Target, an immunity protein 35 domain-containing protein from Chryseobacterium: MLSENEIINVAKTYLAAIEKKVGEPLILPQELMIKKKYGIYFIYHSKKYWETKDWEEKLLGNAPFLVESKSGKIIEFGTSRGIDFYIEEYEAGRLPDMPRLSDFQ

Starting minibinder: MSELVERVYKENVDILTKIYNVAKKRLEGASKEIIDDLDSEYKIKLKQMELIYEKYKNVNDEEEFKIFKREIEDALYQFNKKAAALIDIAKALQ

Predicted complex (target, then binder):
């Protein structure tokens, strides 16, 4: 079982890969973390947007993800629904590895 | 309860419009087809949010309010997804 700090470190490592793809600094705001016994849900943003609240800096289509506490496994969700929908789907055991949006086009 | 429904509706329309303005600016110089697709989707989502508001504006029930909130937020998320996809398509065509 990973500690909370270990889970956050896994998320930060994963975020670094996303930063490389999008070409700008990103942030995992602590106030947006949704902590469960089985893991932590993360929502990321552009660092500039989060610091300035300038909507011109806001990422569009940033998908939330889960880091499972048991293994550190990352489950990336989609962007067409709110985080509460994806939490319900995960806890119901329906789609623990949600496909990326591009996979359905 | 109706005041809360109206407030949530207006807040979501404001956010939709902010996303539209950001996407419109990022798509400056894109093809007319891409820009028209964004404009059309924005108008569709505005109408969808209006219809959702009209459906729920007289709700007195917490469970129906939760359904309203989910429906209107889903419309917002769908627009965000479309806007992001159009920006990605425009970048790929450069």
């Amino acid at each position: 079982m990973l500690s909370e700090n270990e889970i956050i470190n896994v998320a930060k490592t994963y975020l670094a890969a996303i930063e490389k793809k999008v070409g700008e600094p990103l942030i995992l705001p602590q106030e947006l973390m949704i902590k469960k016994k089985y893991g932590i849900y993360f929502i990321y943003h552009s660092k500039k947007y989060w610091e300035t609240k300038d909507w011109e800096e806001k990422l569009l289509g940033n998908a939330p993800f889960l880091v499972e506490s048991k293994s550190g496994k990352i489950i990336e969700f989609g962007t067409s629904r709110g985080i509460d929908f994806y939490i319900e789907e995960y806890e119901a055991g329906r789609l623990p590895d949600m496909p990326r949006l591009s996979d359905f086009q | 309860m109706s005041e809360l429904v109206e407030r949530v509706y207006k807040e979501n329309v404001d956010i939709l419009t902010k996303i539209y303005n950001v996407a419109k600016k990022r798509l400056e110089g894109a093809s007319k087809e891409i820009i028209d697709d964004l404009d059309s989707e924005y108008k569709i989502k505005l109408k969808q949010m209006e219809l959702i508001y009209e459906k729920y504006k007289n709700v007195n029930d917490e469970e129906e309010f939760k359904i309203f909130k989910r429906e209107i937020e889903d419309a917002l998320y769908q627009f965000n997804k479309k806007a992001a996809a159009l920006i990605d398509i425009a970048k790929a065509l450069q």

All structures and binding outcomes here come from prediction, and none from experiment.

## Step 1: Val22 to Thr

The binder's Val22, on helix 1, rests against the target's Trp55. With Thr in its place, the design is predicted to bind more weakly, and the starting design remains the reference, the best so far. The variant cannot be placed reliably on the target. Thr has nearly the shape of Val but trades a methyl for a hydroxyl, which probably suits the aromatic ring less well.

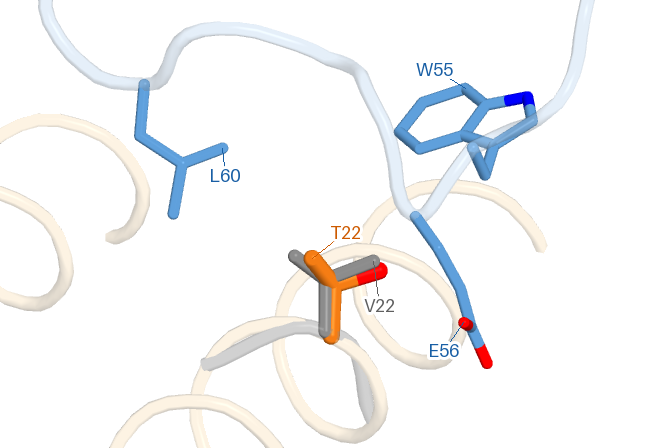
Val22 to Thr, overlaid on the reference pose near Trp55, Glu56 and Leu60, with the old side chain gray, the new one orange and target residues blue. Each close-up shows one of several predicted models, with close polar atoms joined by dashes; the text goes by what most predictions agree on, which may be fewer bonds.

## Step 2: Tyr77 to Glu

On binder helix 3, Tyr77 lies across the target loop of Ser80, Arg81 and Gly82. The Glu variant ranks lower and is set aside. Its binding mode is uncertain. Although an acid might seem a good partner for Arg81, the broad ring probably covers this loop in a way that a flexible, charged chain cannot.

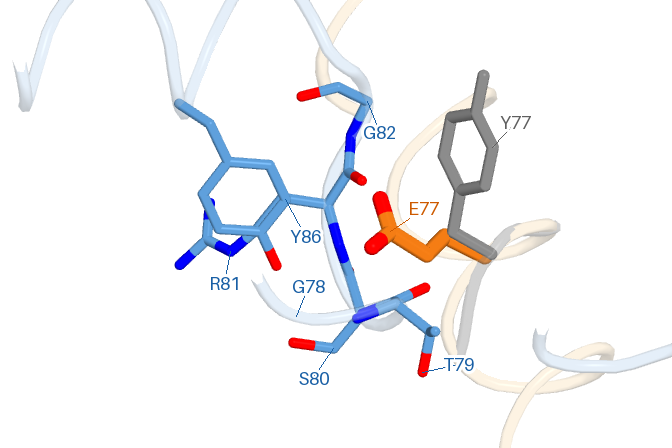
Tyr77 to Glu, overlaid on the reference pose beside the target's Ser80, Arg81 and Gly82.

## Step 3: Arg26 to Trp and Lys81 to Val

The binder's Arg26, on helix 1, hydrogen bonds to the backbone of the target's Glu56 and Lys58, while Lys81, on binder helix 3, touches the target's Ser80. Computed binding goes down with the pair, and neither replacement is kept. No dependable pose emerges. Losing the backbone bonds of Arg26 is a plausible cause, but the two effects cannot be separated.

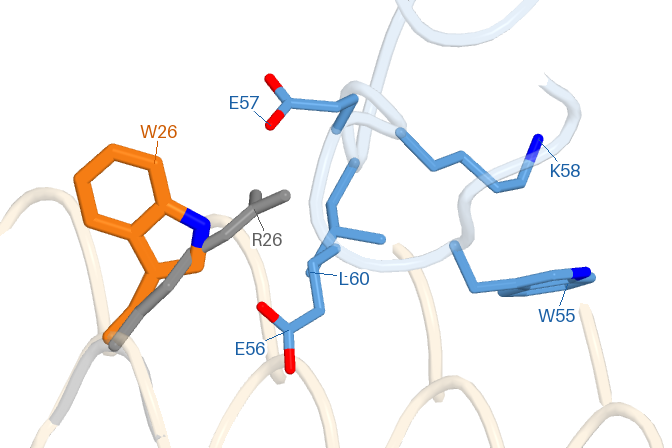
Arg26 to Trp, overlaid on the reference pose near the target's Trp55, Glu56 and Lys58.

## Step 4: Lys18 to Gly

Lys18, on binder helix 1, leans on the target's Trp55. Replacing it with Gly is expected to reduce affinity, so Lys stays. The model gives no clear placement for this variant. Gly offers no side chain to cover the ring and also tends to loosen helices, and either could contribute.

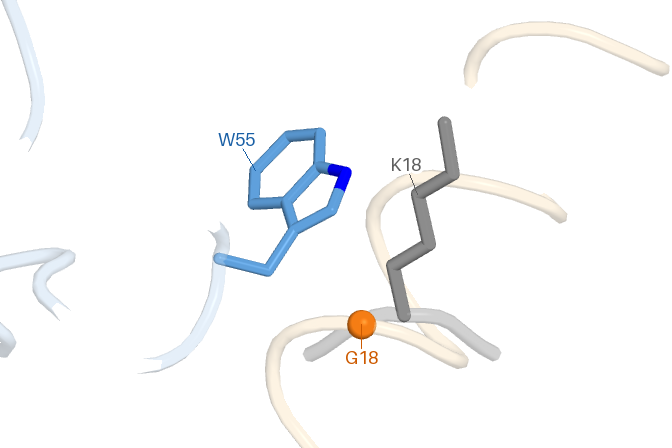
Lys18 to Gly, shown with the target's Trp55.

## Step 5: Asn80 to Asp

The binder's Asn80, on helix 3, sits against the target's Leu60 and hydrogen bonds to the backbone of Gly61. The Asp variant is predicted to bind more tightly and becomes the reference. Asp makes the same contacts, so these do not explain the gain. Its charge may make it a better acceptor for a backbone NH.

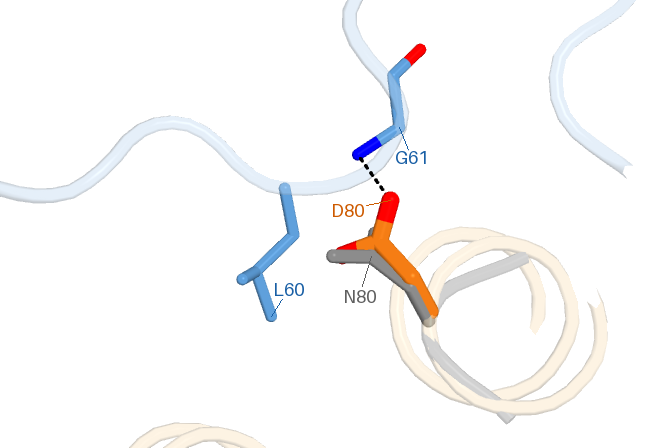
Asn80 to Asp, shown with the target's Leu60 and Gly61.

## Step 6: Asp80 to Trp

The binder's Asp80 now holds the contact with the target's Leu60 and the bond to the Gly61 backbone. With Trp here the design ranks far lower, and Asp is retained. The prediction does not settle on a pose. A bulky indole probably fits poorly against this loop, and it cannot accept a hydrogen bond as Asp can.

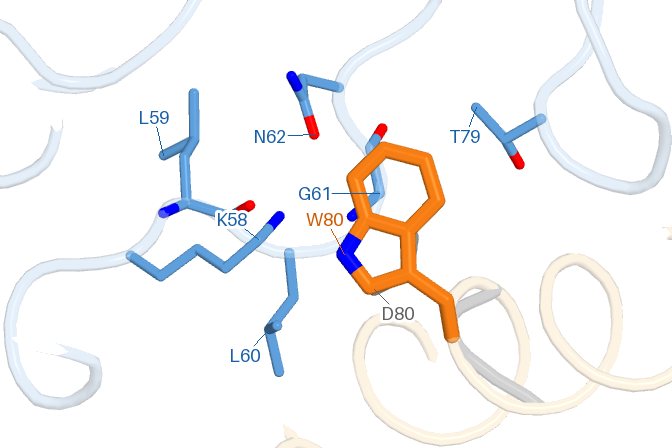
Asp80 to Trp, overlaid on the reference pose beside the target's Leu60, Gly61 and Asn62.

## Step 7: Asp80 to Glu

This replacement lengthens the binder's acid that meets the target's Leu60 and Gly61. Computed binding is about the same, and the reference keeps Asp. Glu preserves both interactions, although the binder's Ile15 loses touch with the target's Trp55. The site seems to allow some extra length as long as a slim, polar group still reaches the backbone.

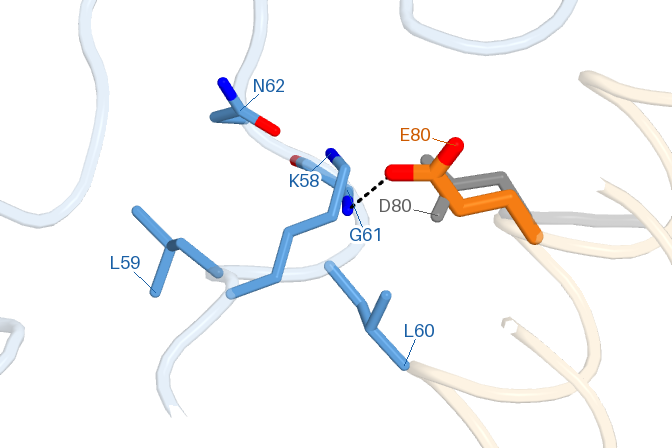
Asp80 to Glu, shown with the target's loop from Lys58 to Asn62.

## Step 8: Ile19 to Asn

Ile19, on binder helix 1, touches both Trp55 and Leu60 of the target. The Asn variant is predicted to bind far more weakly and is dropped. Its position on the target is unresolved. Ile likely joins these two nonpolar side chains into one cluster, where a polar amide would give up water for little in return.

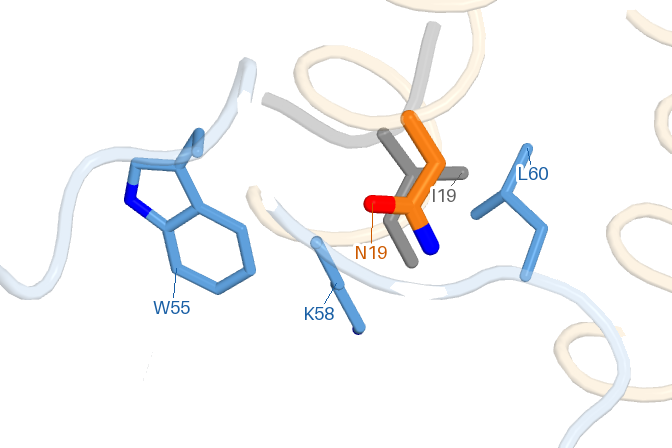
Ile19 to Asn, shown with the target's Trp55, Lys58 and Leu60.

## Step 9: Lys81 to Glu

The binder's Lys81, on helix 3, contacts the target's Ser80 without forming a hydrogen bond. Glu here is expected to enhance affinity greatly, and this design becomes the reference. The new side chain keeps the Ser80 contact and also reaches the target's Thr79, lying against it and hydrogen bonding to it. That bond, which a carboxylate is well suited to accept, probably accounts for much of the gain.

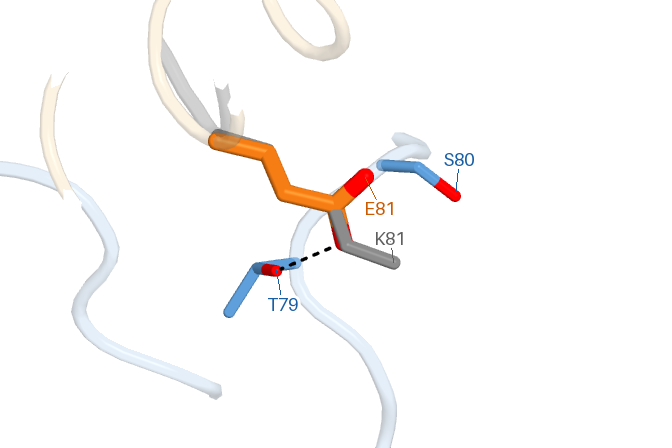
Lys81 to Glu, shown with the target's Thr79 and Ser80.

## Step 10: Tyr77 to Asp

The binder's Tyr77 still covers the target's Ser80, Arg81 and Gly82. With Asp, computed binding goes down sharply, so Tyr stays.

Asp turns to the target's Thr79 instead, touching it and bonding to its side chain and backbone. Meanwhile the binder's Glu81 loses its bond to Thr79 and its contact with Ser80, and the binder's Arg70 loses a salt bridge to the target's Glu88. The new bonds apparently cannot make up for the missing ring and the disturbed neighbors.

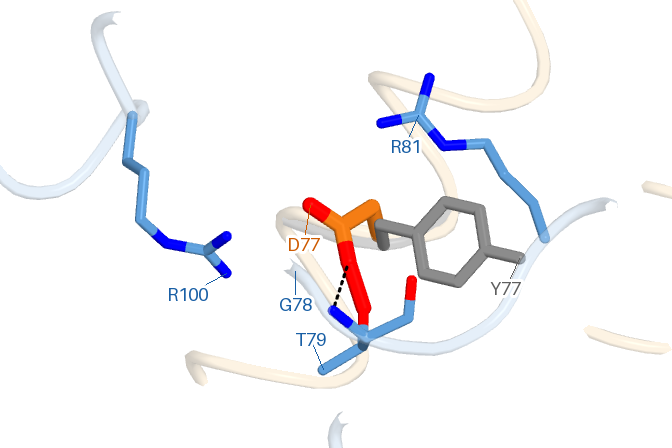
Tyr77 to Asp, with the earlier binder overlaid on the new pose near the target's Gly78, Thr79, Arg81 and Arg100.

## Step 11: Lys18 to Asp

This step puts a short acid in place of the binder's Lys18, which lies along the target's Trp55. The design ranks worse, and the reference is unchanged. Asp still touches Trp55, so no lost partner explains the drop. Together with the Gly result, it suggests that the ring prefers a long side chain, a positive charge, or both.

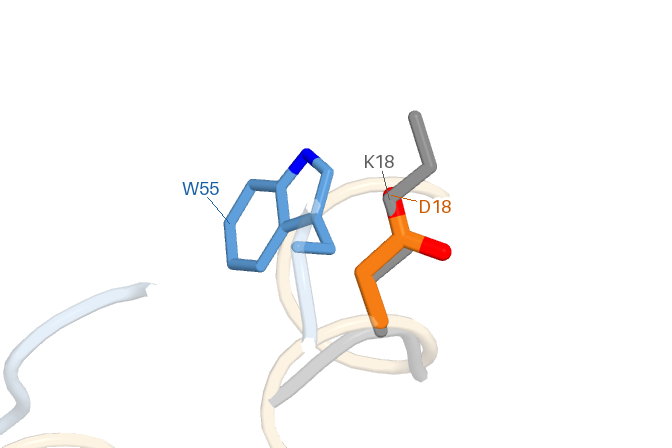
Lys18 to Asp, shown with the target's Trp55.

## Step 12: Arg70 to Tyr and Asp74 to Ala

Both positions are on binder helix 3. Arg70 forms salt bridges with the target's Asp84 and Glu88 but sits close to the like charge of its Arg81. Asp74 touches that same Arg81 and forms a salt bridge with it. The double variant ranks higher and is carried forward as the reference.

Tyr70 lies against the target's Asp84, Phe85 and Glu88, hydrogen bonding to the Asp84 backbone and to Glu88. Ala74 keeps a contact with Arg81, and the binder's Lys66 gains a salt bridge to Glu88. Broader packing and relief of the charge repulsion may outweigh the lost salt bridges, though neither replacement can be credited alone.

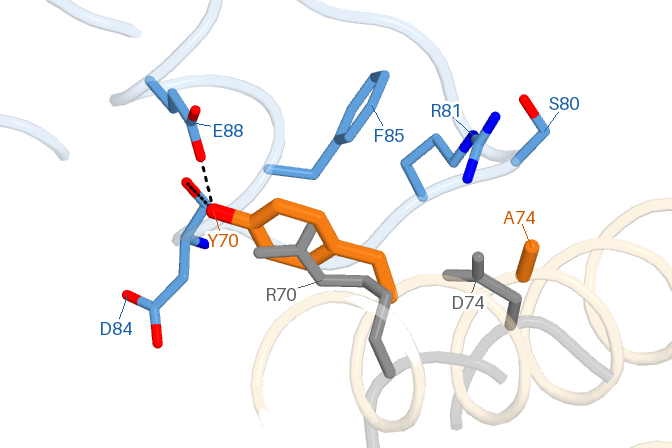
Arg70 to Tyr and Asp74 to Ala, shown with the target's Arg81, Asp84, Phe85 and Glu88.

## Step 13: Lys18 to Arg

Here the binder's Lys18, beside the target's Trp55, gives way to another long, basic residue. The design ranks about level with the reference, which keeps Lys. Arg also rests on Trp55, while the binder's Ile19 slips out of contact with that ring. The tie fits the idea that length or positive charge matters here.

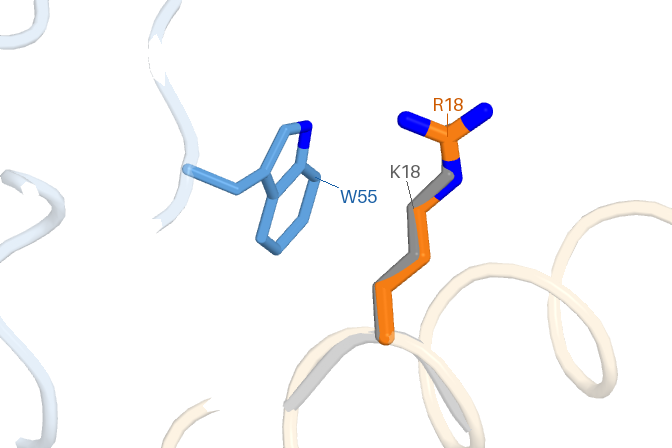
Lys18 to Arg, shown with the target's Trp55.

## Step 14: Tyr70 to Glu

The binder's Tyr70 covers the target's Asp84, Phe85 and Glu88, with hydrogen bonds to both acidic residues. The Glu variant is predicted to bind more weakly and is not kept. Those contacts disappear, and the new carboxylate lies near that of Glu88. Lost packing and repulsion from this acidic target helix probably both contribute.

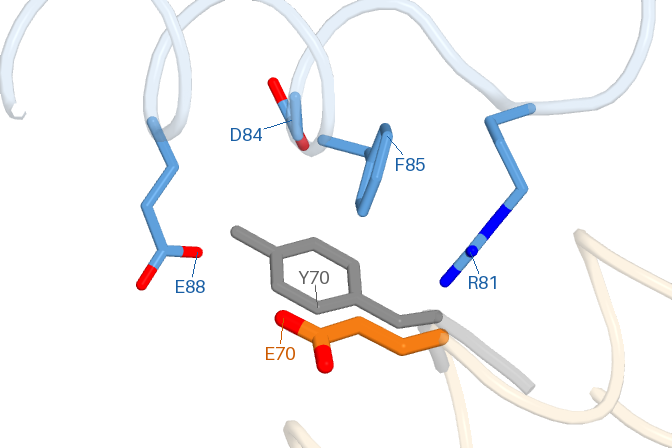
Tyr70 to Glu, shown with the target's Arg81, Asp84, Phe85 and Glu88.

## Step 15: Glu6 to Leu

Glu6, early in binder helix 1, has no consistent contact with the target. Computed binding is essentially unchanged with Leu, and the reference stands. Leu finds no lasting partner either, as expected for a position away from the interface.

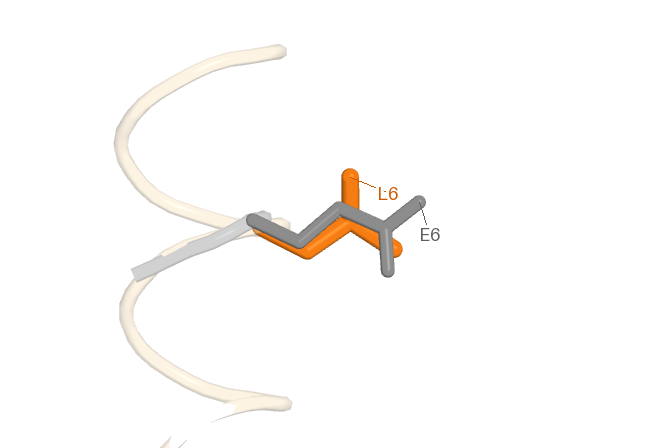
Glu6 to Leu, with no target residue near enough to draw.

## Step 16: Glu6 to Leu and Lys18 to Arg

This step combines replacements at the binder's Glu6, away from the target, and Lys18, against the target's Trp55. The pair ranks about the same as the reference and is not adopted. Leu6 stays clear of the interface, Arg18 touches Trp55, and the binder's Ile19 again loses that contact. These individually neutral changes show no sign of helping each other.

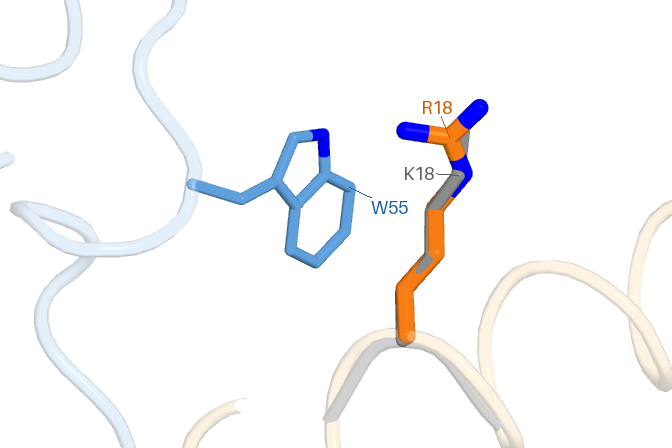
Lys18 to Arg, shown with the target's Trp55.

## Step 17: Lys66 to Arg and Glu73 to Asn

On binder helix 3, Lys66 forms a salt bridge with the target's Glu88, and Glu73 only grazes the target's Gly82. Together the replacements are expected to reduce affinity, so both are discarded. Arg66 keeps the salt bridge, while Asn73 has no persistent contact. These small differences do not explain the decline, which cannot be assigned to either replacement.

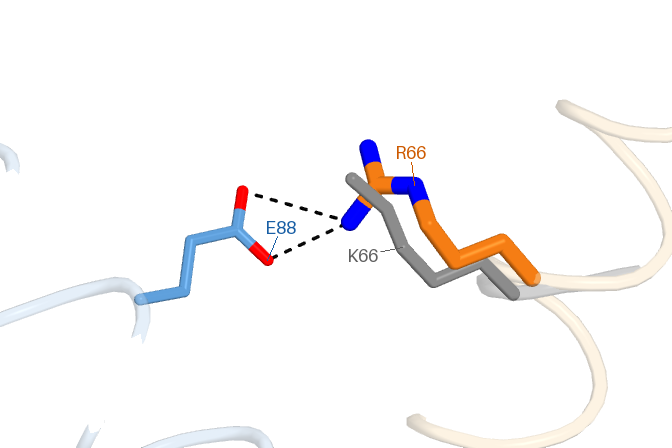
Lys66 to Arg, shown with the target's Glu88.

## Step 18: Tyr77 to Ala

This replacement removes the binder's ring from the target's Ser80, Arg81 and Gly82. The design ranks far worse, and Tyr is retained. Ala still touches Ser80 and Arg81 but no longer reaches Gly82. Since a small neutral residue loses out as both acids did, the missing ring is the likely common cause.

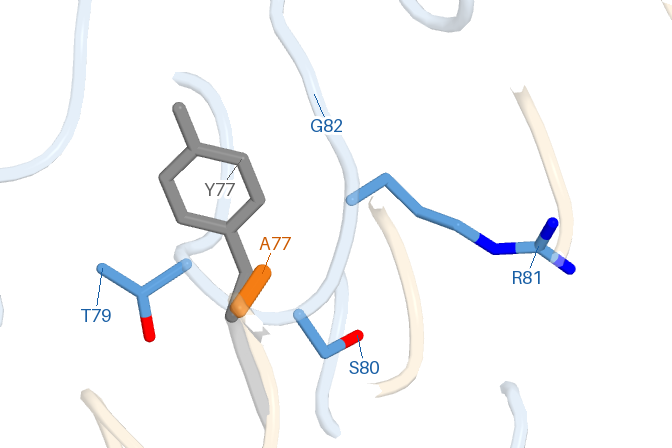
Tyr77 to Ala, shown with the target's loop from Thr79 to Gly82.

## The best design

The best design is the reference from step 12, carrying Arg70 to Tyr, Asp74 to Ala, Asn80 to Asp and Lys81 to Glu. It is predicted to bind far more tightly than the start, and its interface is modelled with confidence.

Final sequence: MSELVERVYKENVDILTKIYNVAKKRLEGASKEIIDDLDSEYKIKLKQMELIYEKYKNVNDEEEFKIFKYEIEAALYQFDEKAAALIDIAKALQ

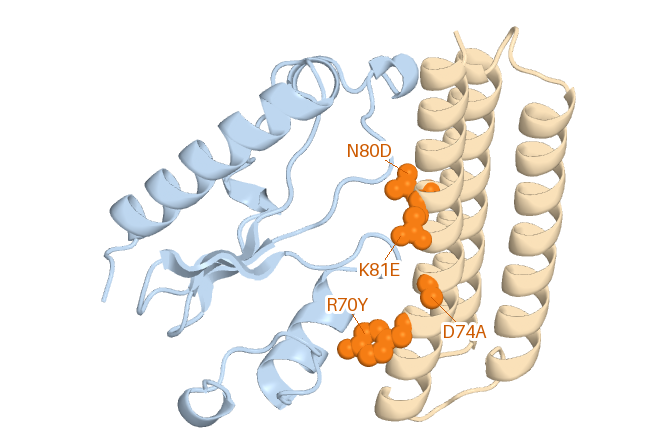
The final complex, with the target pale blue, the binder pale orange and side chains that differ from the start as orange spheres.

## What this target wants

On binder helix 1, the predictions favor nonpolar side chains at Ile19 and Val22 and a long, basic one, Lys or Arg, at position 18, all against the target's Trp55. The binder's Lys25 pairs with the target's Glu56, and Arg26 bonds to the nearby backbone, though neither was varied alone.

On binder helix 3, they favor Tyr77 across the target's loop from Ser80 to Gly82, Asp or Glu at position 80 for the target's Gly61 backbone, and Glu81 for the target's Thr79. Tyr70 and Ala74 are favored as a pair, with Tyr70 on the target's Asp84, Phe85 and Glu88, and the binder's Lys66 adding a salt bridge to Glu88.

The predictions argue against polar residues at binder positions 19 and 22, Gly or Asp at 18, an acid at 70, a small or acidic residue at 77, and the bulk of Trp at 80.